The target is a DUF35 domain-containing protein from Oscillospiraceae.

Target sequence: MESKKRVAVGEGLLTGPLEQFEEVRLVGTRCHDCGEVMFGTYHSCANCASEEVEQIPLSREGTLWSYTIINHCPPEPYKGPKNPFIPFGEGLVEVPEGVRVVSILDCPLEEIKIGMKLELEPYVLYENEAGEEVVAWKFKAK

Starting minibinder sequence: GLVFEYRLYASDVDYDDDEEVKRLGRELLRELFEILGIDLDADDFEVVYEVDDDGYIEFYFYAR

Predicted complex (target, then binder):
């Protein structure tokens, strides 16, 4: 039997191979002209419009810059718990490269604090209709 | 419609600019949908927000 194929939840957001979670990184785009770093894959800089950009792997470690608690179930096709819905944290995680990334927080709600140290945690979000495992990410408390 | 509540510390956002704040909220919703694998268009949601007593922005999203 062949193992299931994996795909990223969003194109250009994760490095491969997705089968080795310890090697997976978020993708950033760095502008060589102004130094801006963007989360994801871009062909030009959103700050200065330069096309002198380079995709880079972002640090697996970051710090919590801001967060919210999602207290209402997201619309279908939400893949998480629904009966009952379990509230969860979502935050902007600042990585050393100088960009903030939106992420689910794998942390008890009462322990979430701005400034806390976090580590990237890729995971299988769901299996799609083609039988592929769709990979997303969280940041977990260190 | 469906209501989502966000509470975001927004010290680097000019919350006197209503359209900038709503744009931020919609971008956050779009990113949330992406990381949750929700194949909906965030632009189809109405954005409402309040700045709470602690200076955080609370976003509310309603499906149109």
């Amino acid at each position: 039997m062949e193992s299931k194929k994996r795909v990223a939840v969003g194109e250009g957001l994760l490095t491969g191979p997705l089968e080795q979670f310890e090697e997976v990184r978020l993708v950033g785009t760095r502008c060589h002209d102004c130094g801006e770093v963007m989360f994801g894959t871009y062909h030009s800089c959103a700050n200065c419009a330069s096309e002198e950009v380079e995709q880079i792997p972002l640090s697996r470690e970051g710090t919590l810059w801001s967060y919210t608690i999602i207290n209402h179930c997201p619309p279908e096709p939400y893949k998480g718990p629904k009966n009952p819905f379990i509230p969860f944290g979502e935050g902007l995680v600042e990585v050393p490269e100088g960009v903030r990334v939106v992420s689910i927080l794998d942390c008890p709600l009462e322990e979430i604090k701005i400034g806390m140290k976090l580590e990237l945690e890729p995971y299988v979000l769901y299996e799609n209709e083609a039988g592929e495992e769709v990979v997303a990410w969280k940041f977990k408390a260190k | 419609g469906l209501v989502f509540e966000y509470r975001l510390y927004a010290s680097d956002v000019d919350y006197d600019d209503d359209e900038e704040v709503k744009r931020l909220g919609r971008e956050l919703l779009r990113e949330l949908f992406e990381i949750l694998g929700i194949d909906l268009d965030a632009d189809d949601f109405e954005v409402v927000y309040e700045v709470d007593d602690d200076g955080y922005i609370e976003f509310y999203f309603y499906a149109r």

All structures here are computed, and every statement about binding is inferred from them rather than measured.

The first design makes the mutation I35V in the binder's first helix, and predicted binding is stronger. Ile35 lies against target Val102, Ser103, Ile104 and Trp137, whereas Val35 keeps only Ile104 and Trp137. The smaller branched side chain may fit this hydrophobic patch more easily. This design becomes the template, the best so far, on which further mutations are made and against which they are judged.

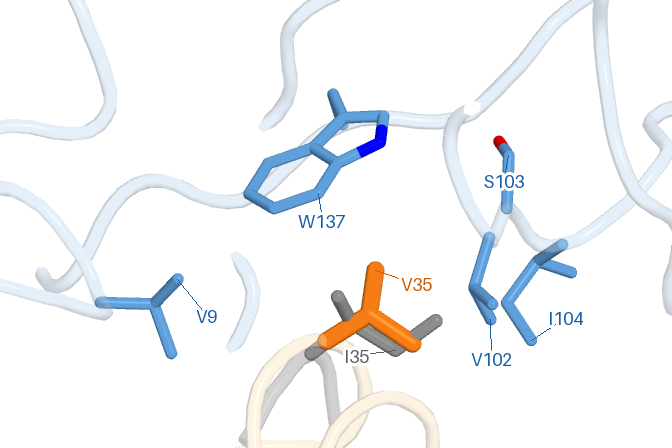
I35V beside target Val102, Ser103, Ile104 and Trp137, with the old side chain in gray, the new one in orange and target residues in blue. The close-ups each come from a single predicted structure, whose polar contacts are dashed; the description keeps to bonds found in a majority of the models.

V3T, in the binder's first strand, is predicted to weaken binding greatly. Valine and threonine are similar in shape, and both only graze target His72, so the contacts do not explain the loss. The template keeps Val3.

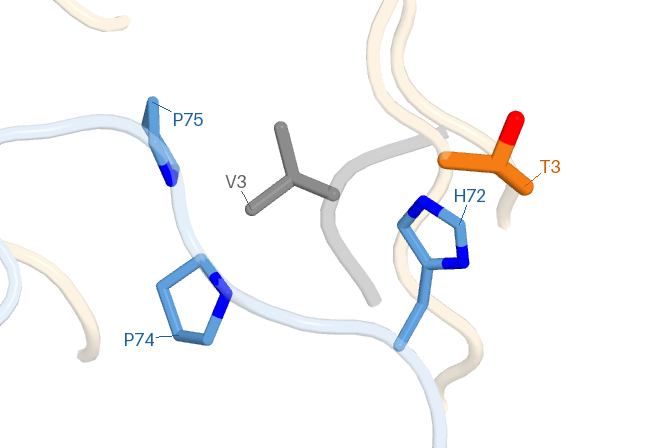
V3T with target His72, Pro74 and Pro75.

For Y6W+L28M+G37W, the predicted effect is strongly negative. In the template, binder Tyr6 rests against target Glu90, while Leu28 in the helix and Gly37 in the following loop make only marginal contact. The variant cannot be placed reliably on the target. Tryptophan may crowd the strand or strain a turn suited to glycine, but no single mutation can be blamed, and all are dropped.

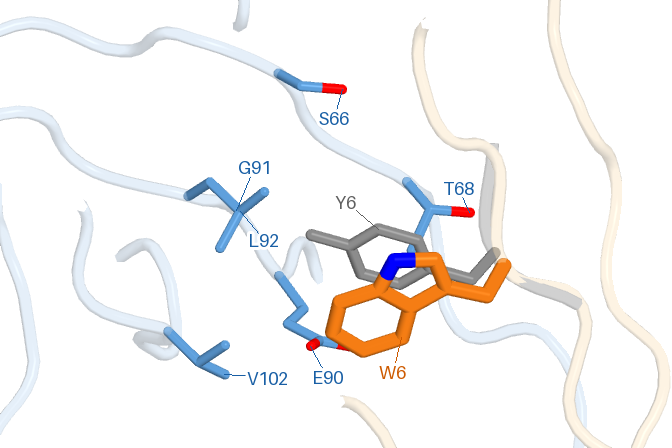
Y6W laid onto the earlier design's pose, near target Thr68, Glu90 and Leu92.

F4L leaves predicted binding about the same. Binder Phe4 contacts target Ile70, and leucine keeps that contact while also reaching Pro74. Farther along the binder, Leu8 meets target Leu92 and Tyr9 meets target Trp65, without a net benefit. An aromatic ring seems unnecessary at position 4, though the template stays as it is.

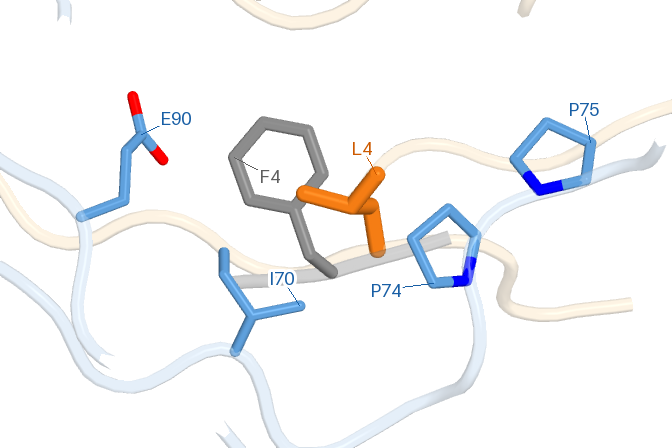
F4L next to target Ile70, Pro74 and Pro75.

With A10I, in the loop after the first strand, the design is predicted to bind more tightly. Ala10 has no steady partner, but Ile10 reaches target Trp65, and binder Leu8 now settles against target Ser66, Tyr67 and Leu92. The larger hydrophobic side chain probably covers part of the indole ring and helps seat this end of the strand. A10I joins the template.

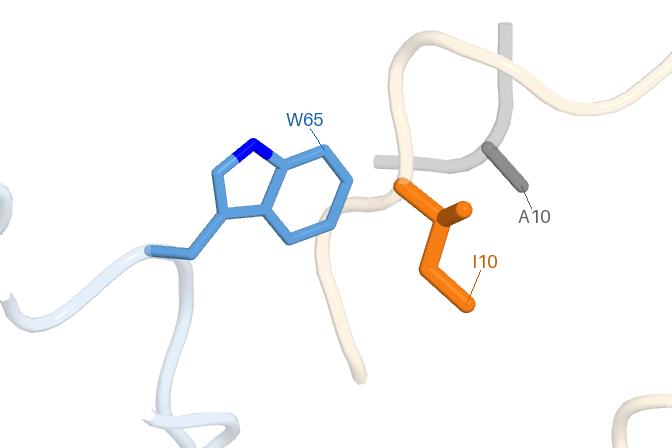
A10I beside target Trp65.

Predicted binding is far weaker with E34Q+V35R+L40R. Binder Arg35 forms a hydrogen bond to the backbone of target Val102 and still touches Trp137, but gives up Ile104. Gln34 loosens the contact with target Leu13, and Arg40 that with target Pro75. Binder Phe4, Ile10 and Leu28 lose contacts too. Placing charges on nonpolar surfaces plausibly costs more than the hydrogen bond returns, and the set is discarded.

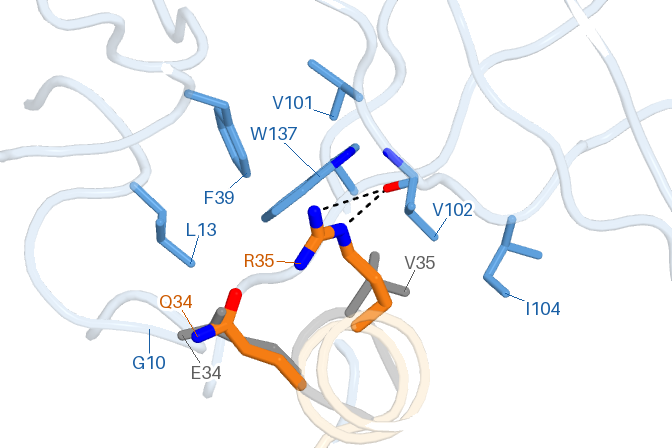
V35R and E34Q among target Leu13, Val102, Ile104 and Trp137.

Y6S+I10F+L36F is predicted to weaken binding sharply. Each replaced residue has a packing role: binder Tyr6 against target Thr68 and Ile70, Ile10 against target Trp65, and Leu36 within a pocket of target Pro74, Tyr78, Phe88 and Ile104. No dependable arrangement of the complex emerges, so it is unclear whether the lost ring or the added bulk matters more. The template is unchanged.

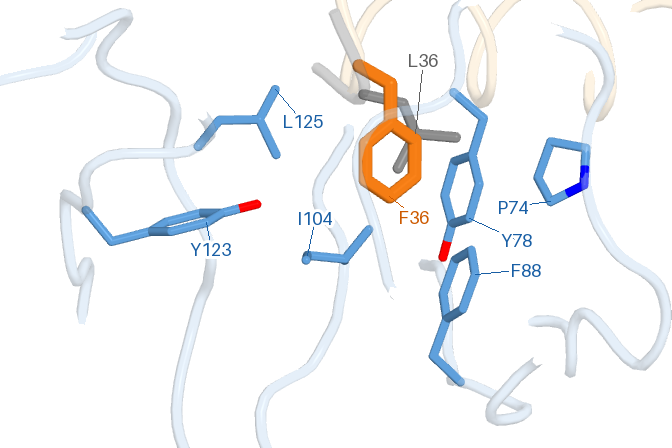
L36F with target Pro74, Tyr78, Phe88 and Ile104.

L36H on its own has a large negative predicted effect. Binder Leu36 sits among target Pro74, Tyr78, Phe88 and Ile104, and with histidine in its place the binder has no well-defined position on the target. A flat, polar imidazole is probably a poor match for this hydrophobic pocket. The single mutation ties the loss to position 36, and leucine stays.

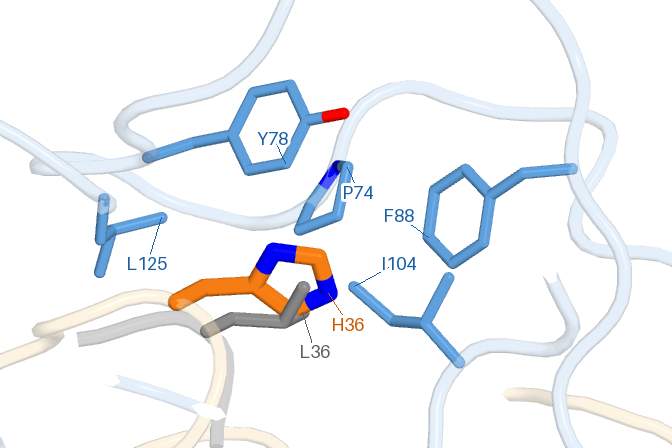
L36H amid target Pro74, Tyr78, Phe88 and Ile104.

The design carrying Y6M+F33N+I38Q is predicted to bind much more weakly. In the template, binder Phe33 covers target Pro75, Ile38 lies on target Pro77 and Tyr78, and Tyr6 meets target Thr68 and Ile70. The new complex is too uncertain for its contacts to be read. Polar amides likely suit the proline-rich target loop poorly, although losing Tyr6 may contribute. None of these mutations is kept.

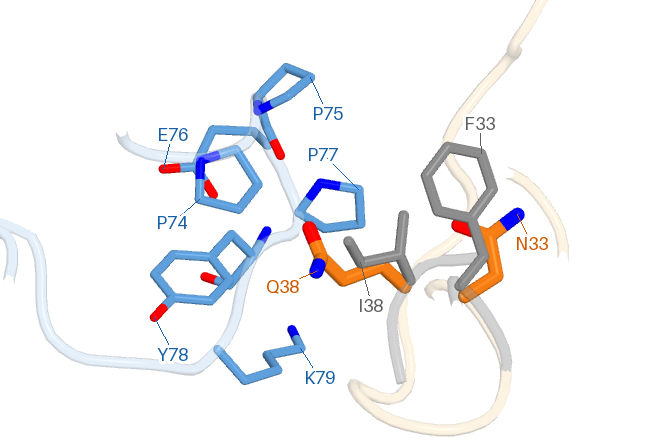
I38Q and F33N along target Pro75, Pro77 and Tyr78.

F4Y+R7M+D12T makes predicted binding weaker. Binder Tyr4 keeps target Ile70 but loses Pro74, and Met7 lacks the backbone hydrogen bond that Arg7 makes to target Thr68. Thr12 gives up both the salt bridge from Asp12 to target Arg100 and the contact with target Trp65. Binder Leu8 also loses its packing, which suggests that the strand as a whole sits less well. These mutations are set aside.

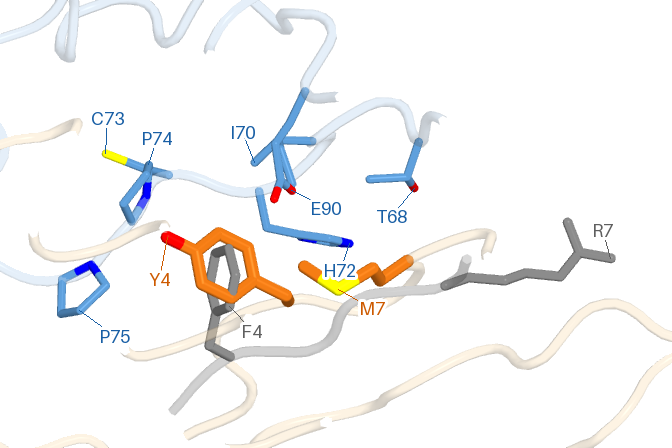
F4Y and R7M near target Thr68, Ile70 and Pro74.

With F33Y in the helix, predicted binding is far weaker. Tyrosine still lies on target Pro75, but binder Val3, Phe4 and Tyr6 lose their respective contacts with target Pro75, Pro74 and Ile70. A new contact between binder Tyr9 and target Trp65 does not compensate. The added hydroxyl may be hard to accommodate without shifting the first strand, and the template retains Phe33.

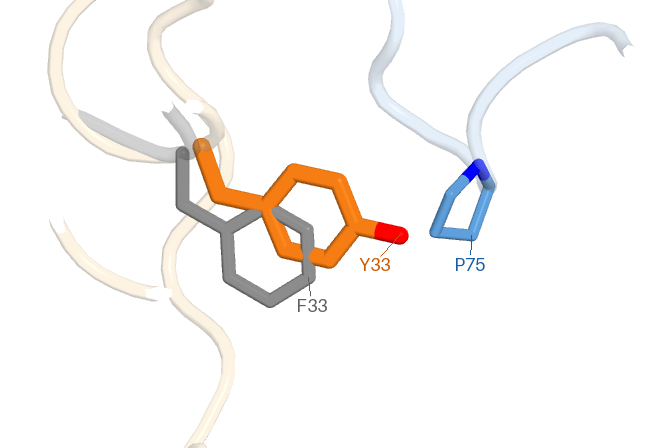
F33Y beside target Pro75.

L8F+E31Q is predicted to strengthen binding. Binder Phe8 keeps leucine's contacts with target Ser66, Tyr67 and Leu92 and extends to Thr68 and Glu90. Gln31, like Glu31, touches target Val102 and forms a hydrogen bond to its backbone. The gain could come from the broader ring or from removing a charge beside a nonpolar residue. Both mutations enter the template.

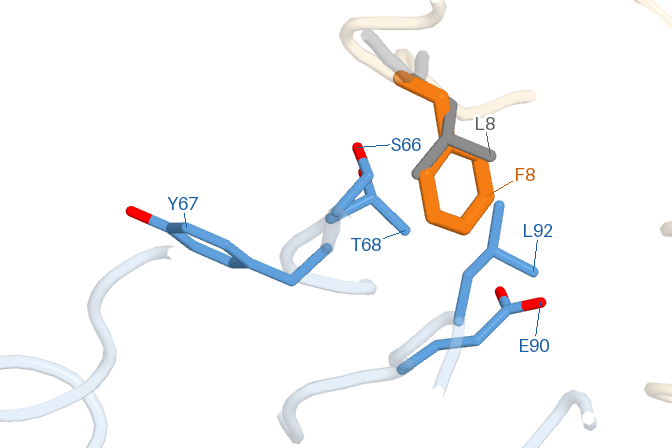
L8F with target Ser66, Tyr67, Thr68, Glu90 and Leu92.

The predicted effect of F4L+R7S+F8I, all in the first strand, is positive. Binder Leu4 only brushes the target, where Phe4 lies against target Ile70, Pro74 and Pro75, and Ile8 retains just target Ser66 and Tyr67. Ser7 preserves the backbone hydrogen bond to target Thr68. Reduced contact does not explain an improvement, though isoleucine's preference for strand conformations might help. The mutations are carried forward together.

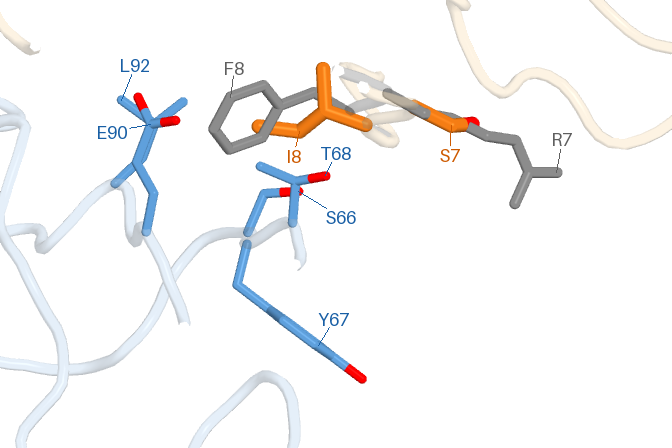
F8I and R7S alongside target Ser66, Tyr67 and Thr68.

S7R+L32F+E34Q is essentially neutral for predicted binding. Binder Phe32 adds target Ile70 and Pro74 to the Glu90 contact made by leucine, while Arg7 and Gln34 keep their predecessors' partners, target Thr68 and Leu13. Binder Tyr6 gains a hydrogen bond to target Glu90, but binder Glu5 and Val35 lose target His72 and Ile104, respectively. Gains and losses may cancel, and the template stands.

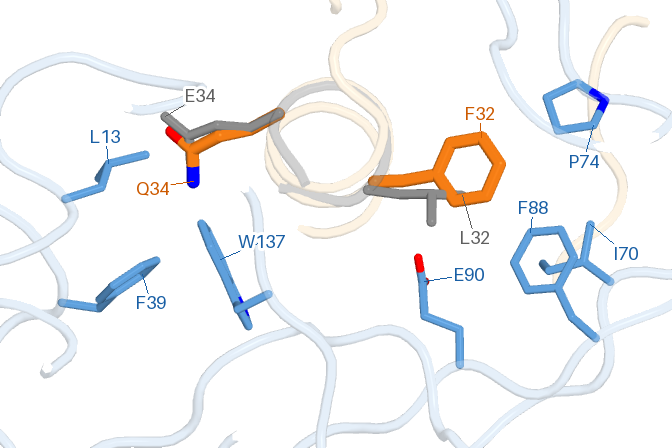
L32F and E34Q with target Leu13, Ile70, Pro74 and Glu90.

L4H+I8Y+V35I yields a design predicted to bind more weakly. Binder His4 meets target Ile70 and Pro74, Tyr8 spreads across the target strands and hydrogen bonds to target Glu90, and Ile35 adds target Ser103. These extra contacts do not account for the decline. Reversing the favorable I35V mutation is a plausible cause, though it is not isolated here. The set is not adopted.

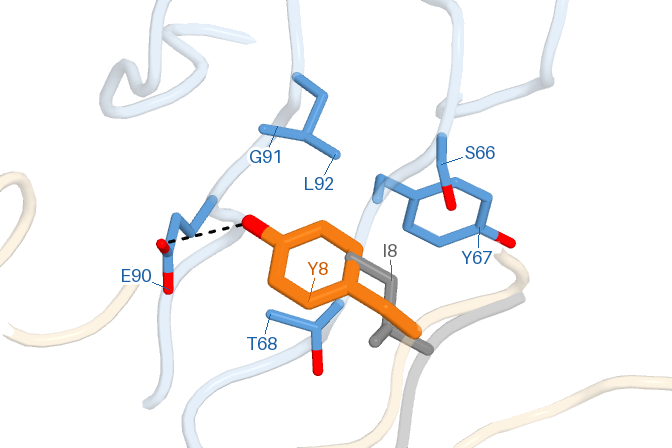
I8Y near target Ser66, Tyr67, Thr68, Glu90, Gly91 and Leu92.

Predicted binding changes little with E5T+I8F. Binder Thr5 largely withdraws from target His72, Phe8 regains target Thr68, Glu90 and Leu92, and binder Ile10 also reaches target Leu92. Either the mutations offset each other or position 8 accepts isoleucine and phenylalanine about equally. The template keeps Glu5 and Ile8.

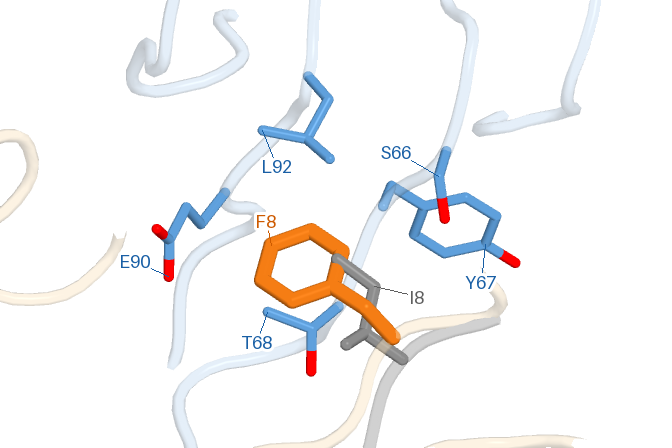
I8F beside target Ser66, Tyr67, Thr68, Glu90 and Leu92.

For L32R+F33W+L40E, predicted binding is much weaker. Binder Arg32 gains a salt bridge to target Glu90, and Trp33 stays on target Pro75, which binder Ile38 now touches as well. However, Glu40 nearly leaves that proline, and binder Glu5 and Tyr6 lose target His72 and Ile70. As with F33Y, a larger ring at position 33 may displace the strand, and the new charges may also be costly. All are rejected.

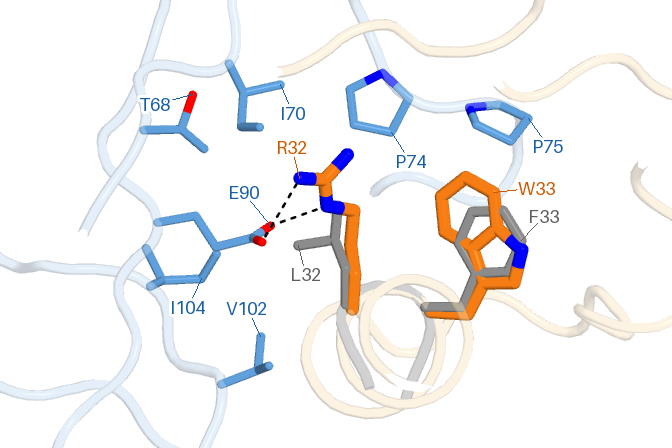
L32R and F33W among target Ile70, Pro74, Pro75 and Glu90.

L4F+I8V+I38L is predicted to weaken binding by a wide margin. Binder Phe4 restores packing against target Ile70 and Pro74, but the shorter Val8 hardly reaches target Ser66 and Tyr67. Leu38 keeps target Pro77 and loses Tyr78, and binder Leu36 also parts from that tyrosine. Loosening both the strand and the pocket probably outweighs the restored contacts, and the template is retained.

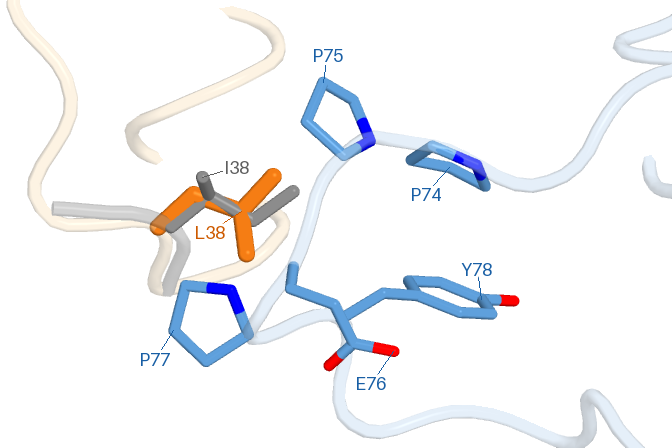
I38L next to target Pro75, Pro77 and Tyr78.

The best design overall is the template produced by F4L+R7S+F8I. Relative to the start it carries F4L+R7S+L8I+A10I+E31Q+I35V, and it is predicted to bind far more tightly, with a confidently modelled interface.

Final sequence: GLVLEYSIYISDVDYDDDEEVKRLGRELLRQLFEVLGIDLDADDFEVVYEVDDDGYIEFYFYAR

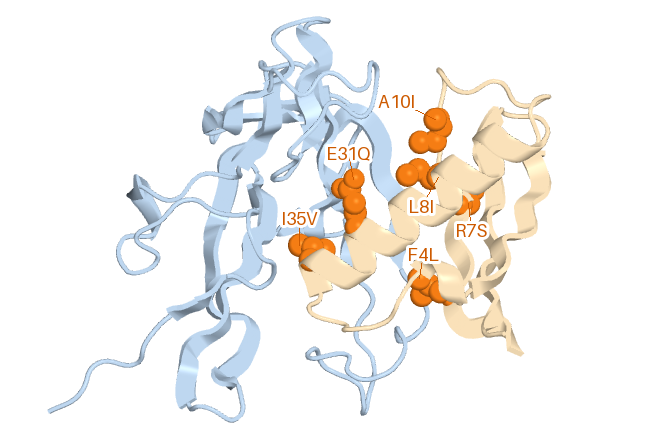
The whole final complex, with the target in pale blue, the binder in pale orange and side chains that differ from the start as orange spheres.

The predictions favor a binder that lays a strand along the target's own strand, with backbone hydrogen bonds from binder positions 7 and 9 to target Thr68 and Ser66. Position 7 accepts serine or arginine, and position 4 leucine or phenylalanine. The favored designs keep Tyr6 against target Thr68 and Ile70, a hydrophobic residue such as isoleucine or phenylalanine at position 8, Ile10 on target Trp65, and Asp12 paired with target Arg100.

In the binder's helix and following loop, they favor Gln31 at the backbone of target Val102, a compact valine at position 35 against target Ile104 and Trp137, and Leu36 in the hydrophobic pocket. Nonpolar Phe33, Ile38 and Leu40 cover the target's proline-rich loop. The clearest mutations to avoid are V3T, F33Y and L36H, each of which adds polarity and is sufficient for a large predicted loss. Combinations that replace Tyr6 or Ile38, or put a charge at position 32, 35 or 40, also fare badly. An extra contact, hydrogen bond or salt bridge does not by itself ensure stronger predicted binding.